# Designing a minibinder for the acetylase RimI: worked problems

The site poses three chemical problems at once. One target helix carries a cluster of acid (Glu39, Asp42, Asp43), with basic Arg44 and Arg51 close by. A pocket lined with aromatic residues (Trp23, Tyr27, Trp126, Phe159) wants to be filled. A loop at Asn152 and Asp153 offers polar side chains and exposed backbone. A binder must answer all three with one small surface.

The target is the ribosomal protein S18 acetylase RimI from Flavobacteriaceae, possibly one domain of it. The binder is a 70-residue minibinder. All structures and outcomes here are computed by comparing predicted interfaces; none is measured, and whether any design really binds is unknown.

Target sequence: MLVFREAKSTDVDRIANLHAQSWQQNYRGSFSDKFLDNEVLDDRLTVWHERFNNPKENQHIVIAEENGQLLGFICSYFKESAIYGTYLDNLHVSDAAKGKGIGTKLMGKLAQEINGRNYKNGFYLWVLNTNYAAISFYDRIGGKSLETVEANDIGDTVFQKTRYVWKDMNVFLKVVNTKIRIER

Starting binder, the first incumbent: VDTPVEAVRSPEDVRRVMAELAGSEDPQGASRYLRKLMRYLYRNSRPLLQVVFALIGENEVLSDLLRHSF

Backbone model:
């Protein structure tokens, strides 16, 4: 049975592993092969252990699981920007769960939480400029690209990232409820 | 920060480098260093990693160094 629930500290290693695997598979060219092959698992483990050790007051982590298997997770920070609203920090879906709409469902649950808490300005994220599949997906679900910046805070490369925003959660939910599947 | 992560061997060393990170004029470089330090300590000293976690929990500037999308 497919379950969506808030993450617990016992989920930390599963989340970190999925996160690292997703980066290893999808972010070649943005992060170096050296970093992805040799460092990224320990990088994600330490970041996720820190997040569960020091949960911020506005931190919200939801997992999707089925029959004991982690299918995906979303990590967000409510009201992180006075202008752009809630910060969607991470969204990753396992390969085994691709084609089941898990990513869209996780984003829908974030939008429902934002509405239920009466938080303003929706949510935003940063996407790597080389992640063409994610950019195509965000465009299809009504995201607006606002700015592109350079960063070098992760790994050993300089990369470019673009801010995407969704301001109206009712509009967002209508769009994603008419879309059945996450594209590839 | 000029201190190599392998030279961080005591809680005093941790406090010193974390204070330098919190005061850094280069937040992205500080973020790279902090992540490298955490990986090193994860592999070599979990007690010192716990000191790092405690300092992050006390200081939002340090906590913000670990924020990123992806």
């Amino acid at each position: 049975m497919l379950v969506f629930r808030e993450a617990k500290s016992t989920d930390v290693d599963r989340i970190a592993n999925l996160h690292a695997q997703s980066w290893q598979q999808n972010y070649r060219g943005s992060f170096s092969d050296k970093f992805l092959d040799n460092e990224v698992l320990d990088d994600r483990l330490t970041v996720w252990h820190e997040r569960f050790n020091n949960p911020k007051e506005n931190q919200h982590i939801v997992i999707a699981e089925e029959n004991g298997q982690l299918l995906g997770f979303i990590c967000s920070y409510f009201k992180e920007s006075a202008i752009y609203g809630t910060y969607l920090d991470n969204l990753h879906v396992s390969d085994a769960a691709k084609g089941k709409g898990i990513g869209t469902k996780l984003m829908g649950k974030l939008a429902q939480e934002i509405n239920g808490r009466n938080y303003k300005n929706g949510f935003y994220l940063w996407v790597l400029n080389t992640n063409y599949a994610a950019i195509s997906f965000y465009d299809r679900i009504g995201g607006k690209s606002l700015e592109t910046v350079e960063a070098n805070d992760i790994g050993d490369t300089v990369f470019q990232k673009t801010r995407y925003v969704w301001k109206d959660m009712n509009v967002f939910l209508k769009v994603v409820n008419t879309k059945i599947r996450i594209e590839r | 920060v000029d201190t190599p992560v392998e030279a961080v061997r005591s809680p005093e060393d941790v406090r010193r480098v974390m204070a330098e990170l919190a005061g850094s004029e280069d937040p992205q470089g500080a973020s790279r260093y902090l992540r490298k330090l955490m990986r090193y300590l994860y592999r070599n000293s979990r007690p010192l990693l716990q000191v790092v976690f405690a300092l992050i929990g006390e200081n939002e500037v340090l906590s913000d160094l670990l924020r990123h999308s992806f």

Each variant is built on the incumbent, the best design so far. Its mutations are carried forward only if it takes that place.

1. Q: If Arg32 to Ser and Tyr42 to Glu were the only differences from the incumbent, would predicted binding remain the same?

A: No, it would decrease sharply, and the incumbent stays. Both residues sit on binder helix 2. Arg32 hydrogen-bonds to target Asn152, side chain and backbone, and lies against Asp153; Tyr42 rests on Asp42, Leu45 and Thr46. The variant has no reliable predicted placement, so its new contacts cannot be read. Plausibly, Ser is too short to replace Arg, and Glu brings negative charge towards Asp42.

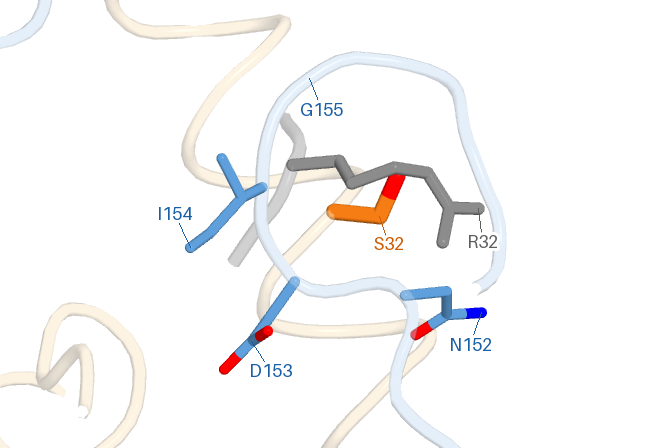
Close-up of Arg32 to Ser, old side chain gray and new one orange, with the target's Asn152, Asp153, Ile154 and Gly155 in blue. Each close-up shows one of several predicted models, with close polar atoms joined by dashes; some don't hold up in repeat predictions, and the text doesn't count them.

2. Q: What's the likely effect of Arg43 to Glu together with Arg67 to Gln?

A: Likely a large loss in predicted binding; the incumbent holds. Arg43, on helix 2, forms salt bridges with target Glu39 and Asp42. Arg67, in the C-terminal loop, pairs with Glu80 and lies along Lys56 and Tyr77. The model finds no dependable pose for the variant. The likely reason is charge: Glu43 would face acids, and Gln67 cannot form a salt bridge.

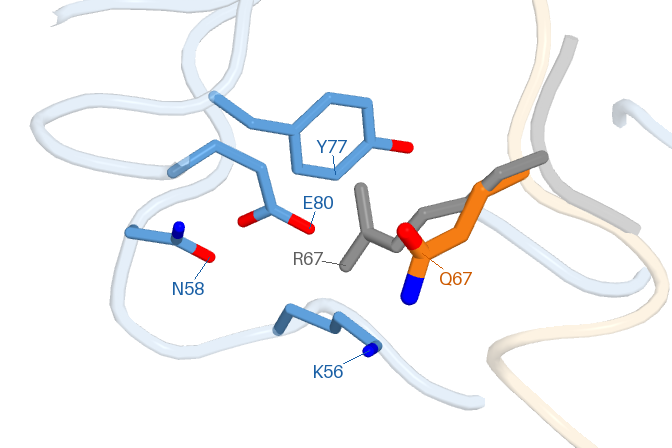
Close-up of Arg67 to Gln, laid onto the earlier design's pose, with the target's Lys56, Asn58, Tyr77 and Glu80.

3. Q: I would like to ask, if you don't mind, whether Leu66 to Phe with Phe70 to Asp is bad news for the binder's predicted binding.

A: Yes, it's very bad news, and neither mutation is kept. Leu66, on helix 4, touches target Glu50. Phe70, in the C-terminal loop, fills the pocket formed by Trp23, Tyr27, Trp126, Phe159 and their neighbours, while its backbone bonds to His19, Trp23, Asp89 and His92. No trustworthy pose emerges for the variant. Asp70 probably suits this pocket badly, being small and charged where Phe is large and nonpolar.

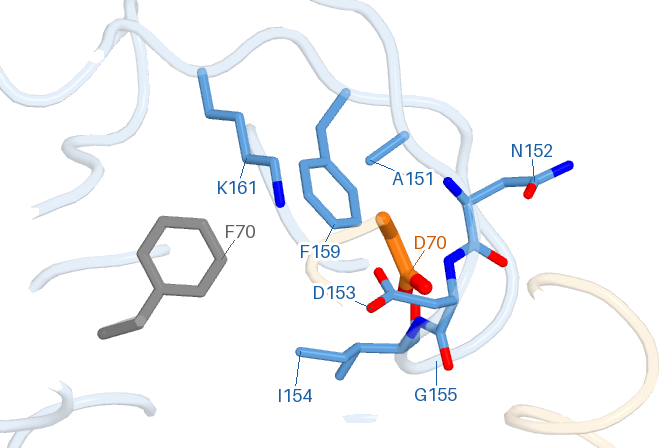
Close-up of Phe70 to Asp, laid onto the earlier design's pose, with the target's Ala151, Asn152, Asp153, Ile154, Gly155, Phe159 and Lys161.

4. Q: If Arg32 to Tyr and Arg39 to Glu were the only differences from the incumbent, would predicted binding remain the same?

A: No, it would fall steeply, so the incumbent is unchanged. On helix 2, Arg39 makes salt bridges with target Glu39 and Asp43 and also touches Asp42, while Arg32 holds Asn152. The variant's placement is too uncertain to show what replaces them. Reversing the charge at position 39, against three acids, is a likely contributor, though the two mutations cannot be separated.

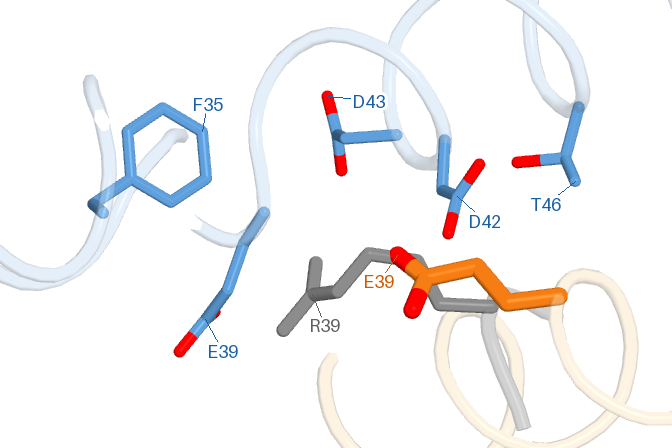
Close-up of Arg39 to Glu with the target's Phe35, Glu39, Asp42, Asp43 and Thr46.

5. Q: What's the likely effect of Ser31 to Asp, Leu66 to Phe and Arg67 to Phe combined?

A: Likely a large loss in predicted binding, and the incumbent remains. Ser31, on helix 2, hydrogen-bonds to the backbone of target Asp153. Leu66 touches Glu50, and Arg67 pairs with Glu80. With the variant's pose unsettled, only the old contacts are known. Asp31 would set like charge near Asp153, and Phe67 has no charge to offer Glu80; either may matter.

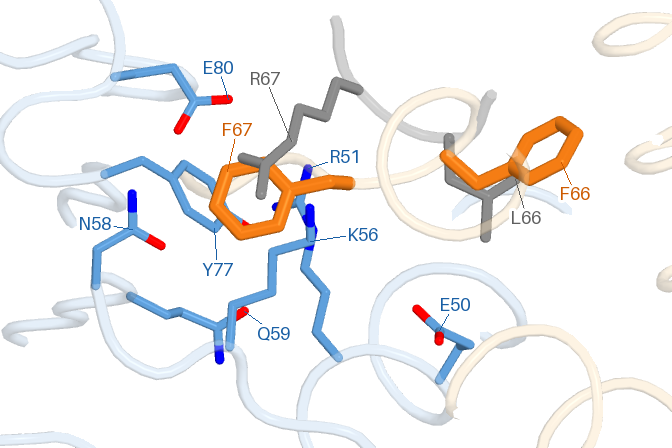
Close-up of Arg67 to Phe and Leu66 to Phe, laid onto the earlier design's pose, with the target's Glu50, Arg51, Lys56, Asn58, Gln59, Tyr77 and Glu80.

6. Q: I would like to ask, if you don't mind, whether Asp64 to Glu with Arg67 to Ser is bad news for the binder's predicted binding.

A: Yes, it's very bad news; the incumbent keeps its place. Asp64, on helix 4, forms a salt bridge with target Lys56, and Arg67 one with Glu80. The model cannot place the variant with confidence. Glu64 keeps the negative charge, whereas Ser67 is short and neutral, so the loss of Arg67 is the easier change to blame, but not a proven one.

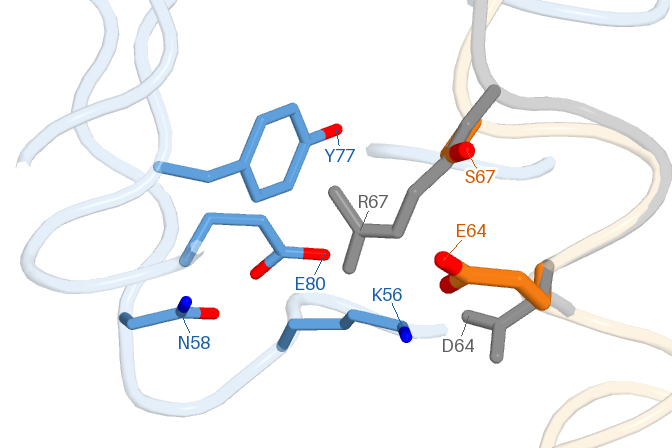
Close-up of Arg67 to Ser and Asp64 to Glu, laid onto the earlier design's pose, with the target's Lys56, Asn58, Tyr77 and Glu80.

7. Q: If Ser45 to Asn and Ser63 to Arg were the only differences from the incumbent, would predicted binding remain the same?

A: No, it would increase, and the variant becomes the incumbent with both mutations. Residue 45, in a loop, has no steady target contact before or after. Residue 63, on helix 4, goes from grazing target Lys56 to hydrogen-bonding with the backbone of Asn54, perhaps because Arg is longer and more polar. Arg43 also gains a bond to the backbone of Asn38. The Asp64 salt bridge with Lys56 is lost, so the gain is not free.

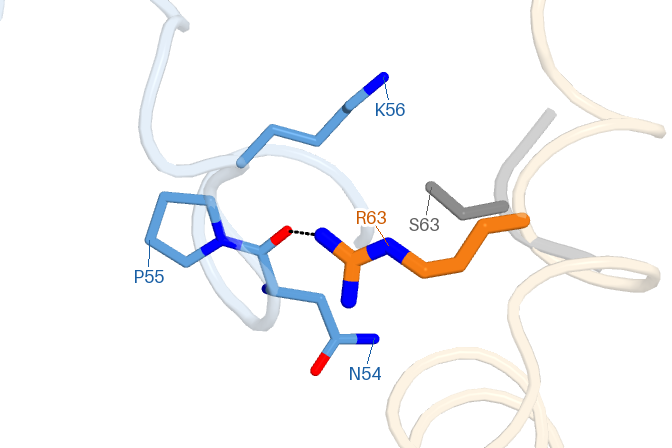
Close-up of Ser63 to Arg with the target's Asn54, Pro55 and Lys56.

8. Q: What's the likely effect of Arg32 to Ser, Arg63 to Met and Arg67 to Asp combined?

A: Likely a large loss in predicted binding; none of the three is kept. Arg32 bonds to target Asn152, Arg63 to the backbone of Asn54, and Arg67 pairs with Glu80. The variant yields no pose firm enough to interpret. All three positive charges go, and Asp67 would probably repel Glu80, but the shares of blame stay unknown.

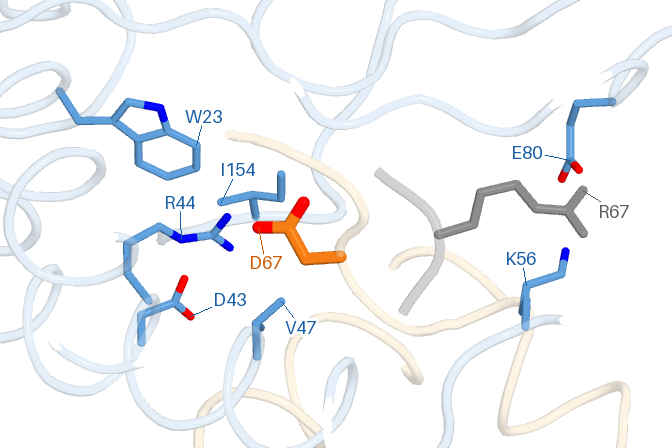
Close-up of Arg67 to Asp, laid onto the earlier design's pose, with the target's Trp23, Asp43, Arg44, Val47, Lys56, Glu80 and Ile154.

9. Q: I would like to ask, if you don't mind, whether Ile56 to Met, Gly57 to Arg and Ser69 to Asp are bad news for the binder's predicted binding.

A: No, they're good news, and all three join the incumbent. On helix 3, Met56 still touches target Glu50, while Arg57 gains a hydrogen bond to Asn54 that Gly, lacking a side chain, could not make. In the C-terminal loop, Asp69 forms salt bridges with Arg44 and Arg51, despite like charge near Asp89. Opposite charges plausibly help, though Gln28 and Ser31 lose bonds to the backbone of Asp153.

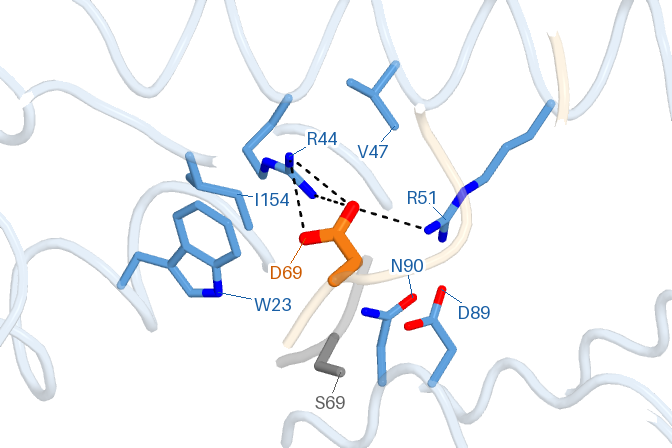
Close-up of Ser69 to Asp with the target's Trp23, Arg44, Val47, Arg51, Asp89, Asn90 and Ile154.

10. Q: If Tyr42 to Ile and Met56 to Ser were the only differences from the incumbent, would predicted binding remain the same?

A: No, it would drop heavily, and the incumbent stands. Tyr42, on helix 2, covers target Asp42, Leu45 and Thr46; Met56, on helix 3, touches Glu50. What the variant does instead is unclear, as its pose is not reliable. Both replacements are smaller, and Ile lacks the aromatic ring, so lost contact surface is a reasonable guess.

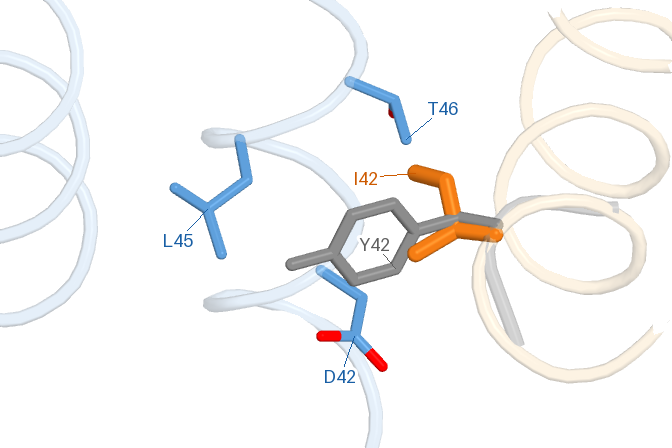
Close-up of Tyr42 to Ile, laid onto the earlier design's pose, with the target's Asp42, Leu45 and Thr46.

11. Q: What's the likely effect of Leu66 to Met, Arg67 to Met and Phe70 to Tyr combined?

A: Likely a large loss in predicted binding, leaving the incumbent as it was. Arg67 now pairs with target Glu50, Leu66 touches that same residue, and Phe70 occupies the aromatic pocket. The variant's own contacts cannot be trusted. Met67 gives up a charge, and Tyr70 adds a polar group in a largely nonpolar pocket; either could contribute.

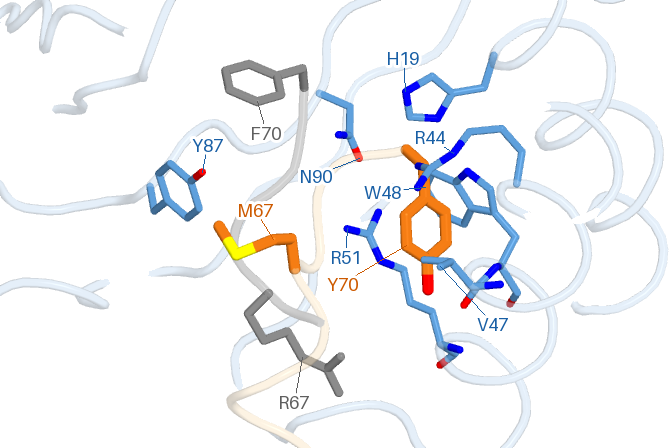
Close-up of Phe70 to Tyr and Arg67 to Met, laid onto the earlier design's pose, with the target's His19, Arg44, Val47, Trp48, Arg51, Tyr87 and Asn90.

12. Q: I would like to ask, if you don't mind, whether Thr3 to Ile, Ser31 to Ala and Arg57 to Ala are bad news for the binder's predicted binding.

A: Yes, they're very bad news, and the incumbent is kept. Here the contacts can be read. Residue 3, in a loop, has no steady target contact either way, and residue 31 only grazes Asp153 before and after. Ala57 loses the hydrogen bond to target Asn54, being too small and nonpolar to make it. That is the clearest change, yet it seems modest beside so large a drop.

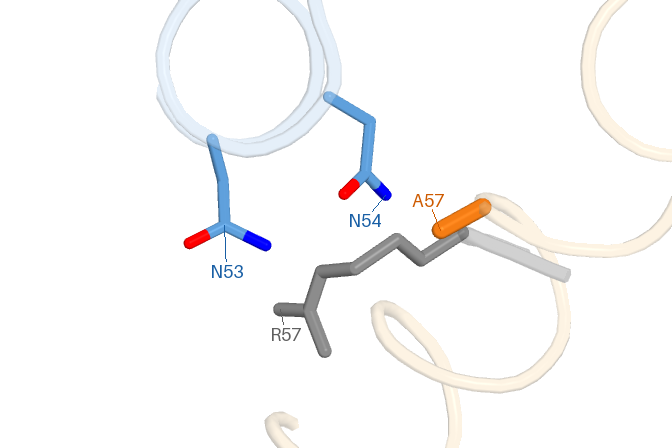
Close-up of Arg57 to Ala with the target's Asn53 and Asn54.

13. Q: If Arg35 to Lys and Arg39 to Asn were the only differences from the incumbent, would predicted binding remain the same?

A: No, it would decrease greatly; the incumbent survives. On helix 2, Arg35 bonds to the backbone of target Asp153 and touches Ile154, while Arg39 pairs with Glu39 and Asp43. The variant settles into no convincing pose. Lys35 keeps its positive charge, but Asn39 does not, so the lost salt bridges are the likelier cause.

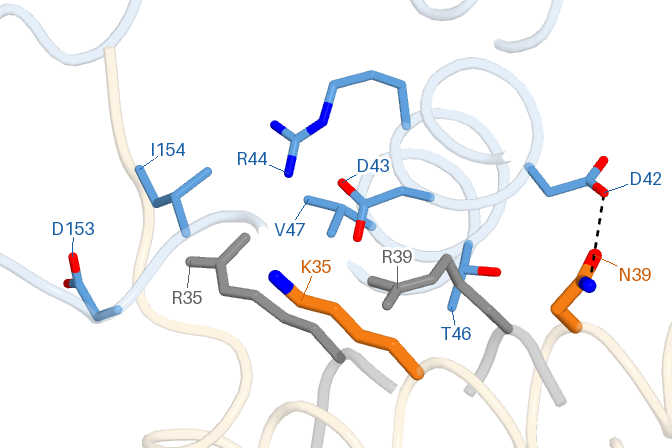
Close-up of Arg39 to Asn and Arg35 to Lys with the target's Asp42, Asp43, Arg44, Thr46, Val47, Asp153 and Ile154.

14. Q: What's the likely effect of Gln28 to Tyr, Leu66 to Gln and Asp69 to Glu combined?

A: Likely a large loss in predicted binding, with no mutation retained. Gln28, on helix 2, bonds to the backbone of target Asn152; Leu66 touches Glu50; Asp69 pairs with Arg44 and Arg51. The variant's placement is again doubtful. Glu69 keeps the charge but is longer, and Tyr28 is much bulkier than Gln, so fit may be the trouble. The contacts do not settle it.

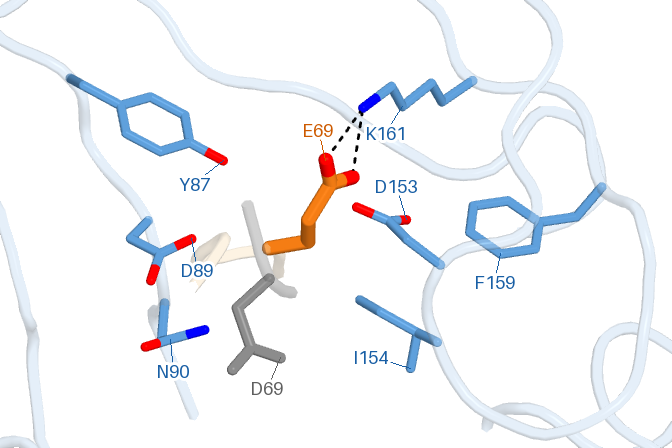
Close-up of Asp69 to Glu with the target's Tyr87, Asp89, Asn90, Asp153, Ile154, Phe159 and Lys161.

15. Q: I would like to ask, if you don't mind, whether Pro11 to Glu with Glu60 to Pro is bad news for the binder's predicted binding.

A: No, it's good news, and the variant takes over as incumbent. Residue 11, on helix 1, has no steady target contact before or after; residue 60, on helix 4, merely grazes Lys56 as Glu and loses even that as Pro. Elsewhere, Ser31 regains its bond to the backbone of target Asp153 and Gln28 its contact with Asn152, while Arg43 loses its bond to Asn38. The mutated residues' own contacts do not explain the gain.

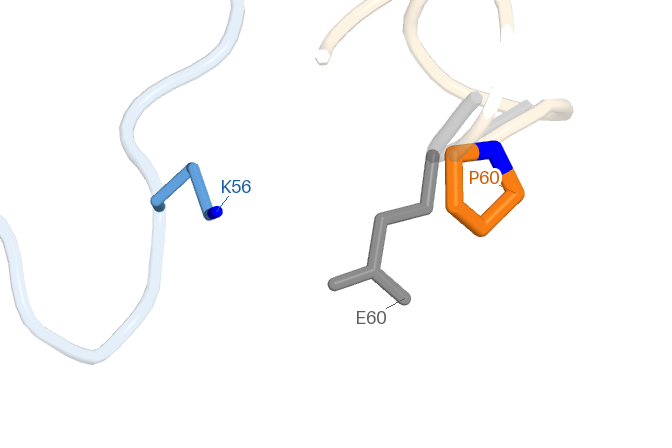
Close-up of Glu60 to Pro with the target's Lys56.

The last incumbent is the overall best, predicted to be far better than the starting binder. It carries seven mutations: Pro11 to Glu, Ser45 to Asn, Ile56 to Met, Gly57 to Arg, Glu60 to Pro, Ser63 to Arg and Ser69 to Asp.

Final binder: VDTPVEAVRSEEDVRRVMAELAGSEDPQGASRYLRKLMRYLYRNNRPLLQVVFALMRENPVLRDLLRHDF

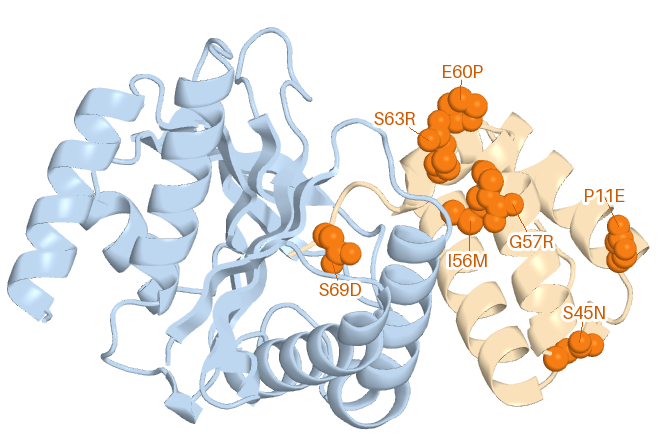
The whole final complex, target pale blue and binder pale orange, with the side chains that differ from the start as orange spheres.

**What this target wants from a binder**

No mutation is tested alone, so these lessons are what the predictions favor, not proof. Against the target's acidic helix, they favor Arg at binder positions 39 and 43; variants with Glu or Asn at 39, or Glu at 43, all fall. Tyr42 beside them favors a large aromatic side chain over Glu or Ile. At the Asn152 and Asp153 loop, the favored set is polar: Gln28, Ser31, Arg32 and Arg35. Even Lys at 35 appears only in a losing pair.

The aromatic pocket favors Phe70, with Asp and Tyr both in losing variants. Next to it, Asp69 suits Arg44 and Arg51, and the longer Glu is not shown to substitute. Arg67 answers Glu80, and all five replacements tried there come with large losses. Arg57 suits Asn54, and Leu66 is best left alone, though its role is less clear.

Avoid, above all, acid facing Glu39, Asp42 and Asp43, charge in the aromatic pocket, and short side chains where a long Arg makes the contact. Positions away from the interface can still matter, for reasons the contacts do not show.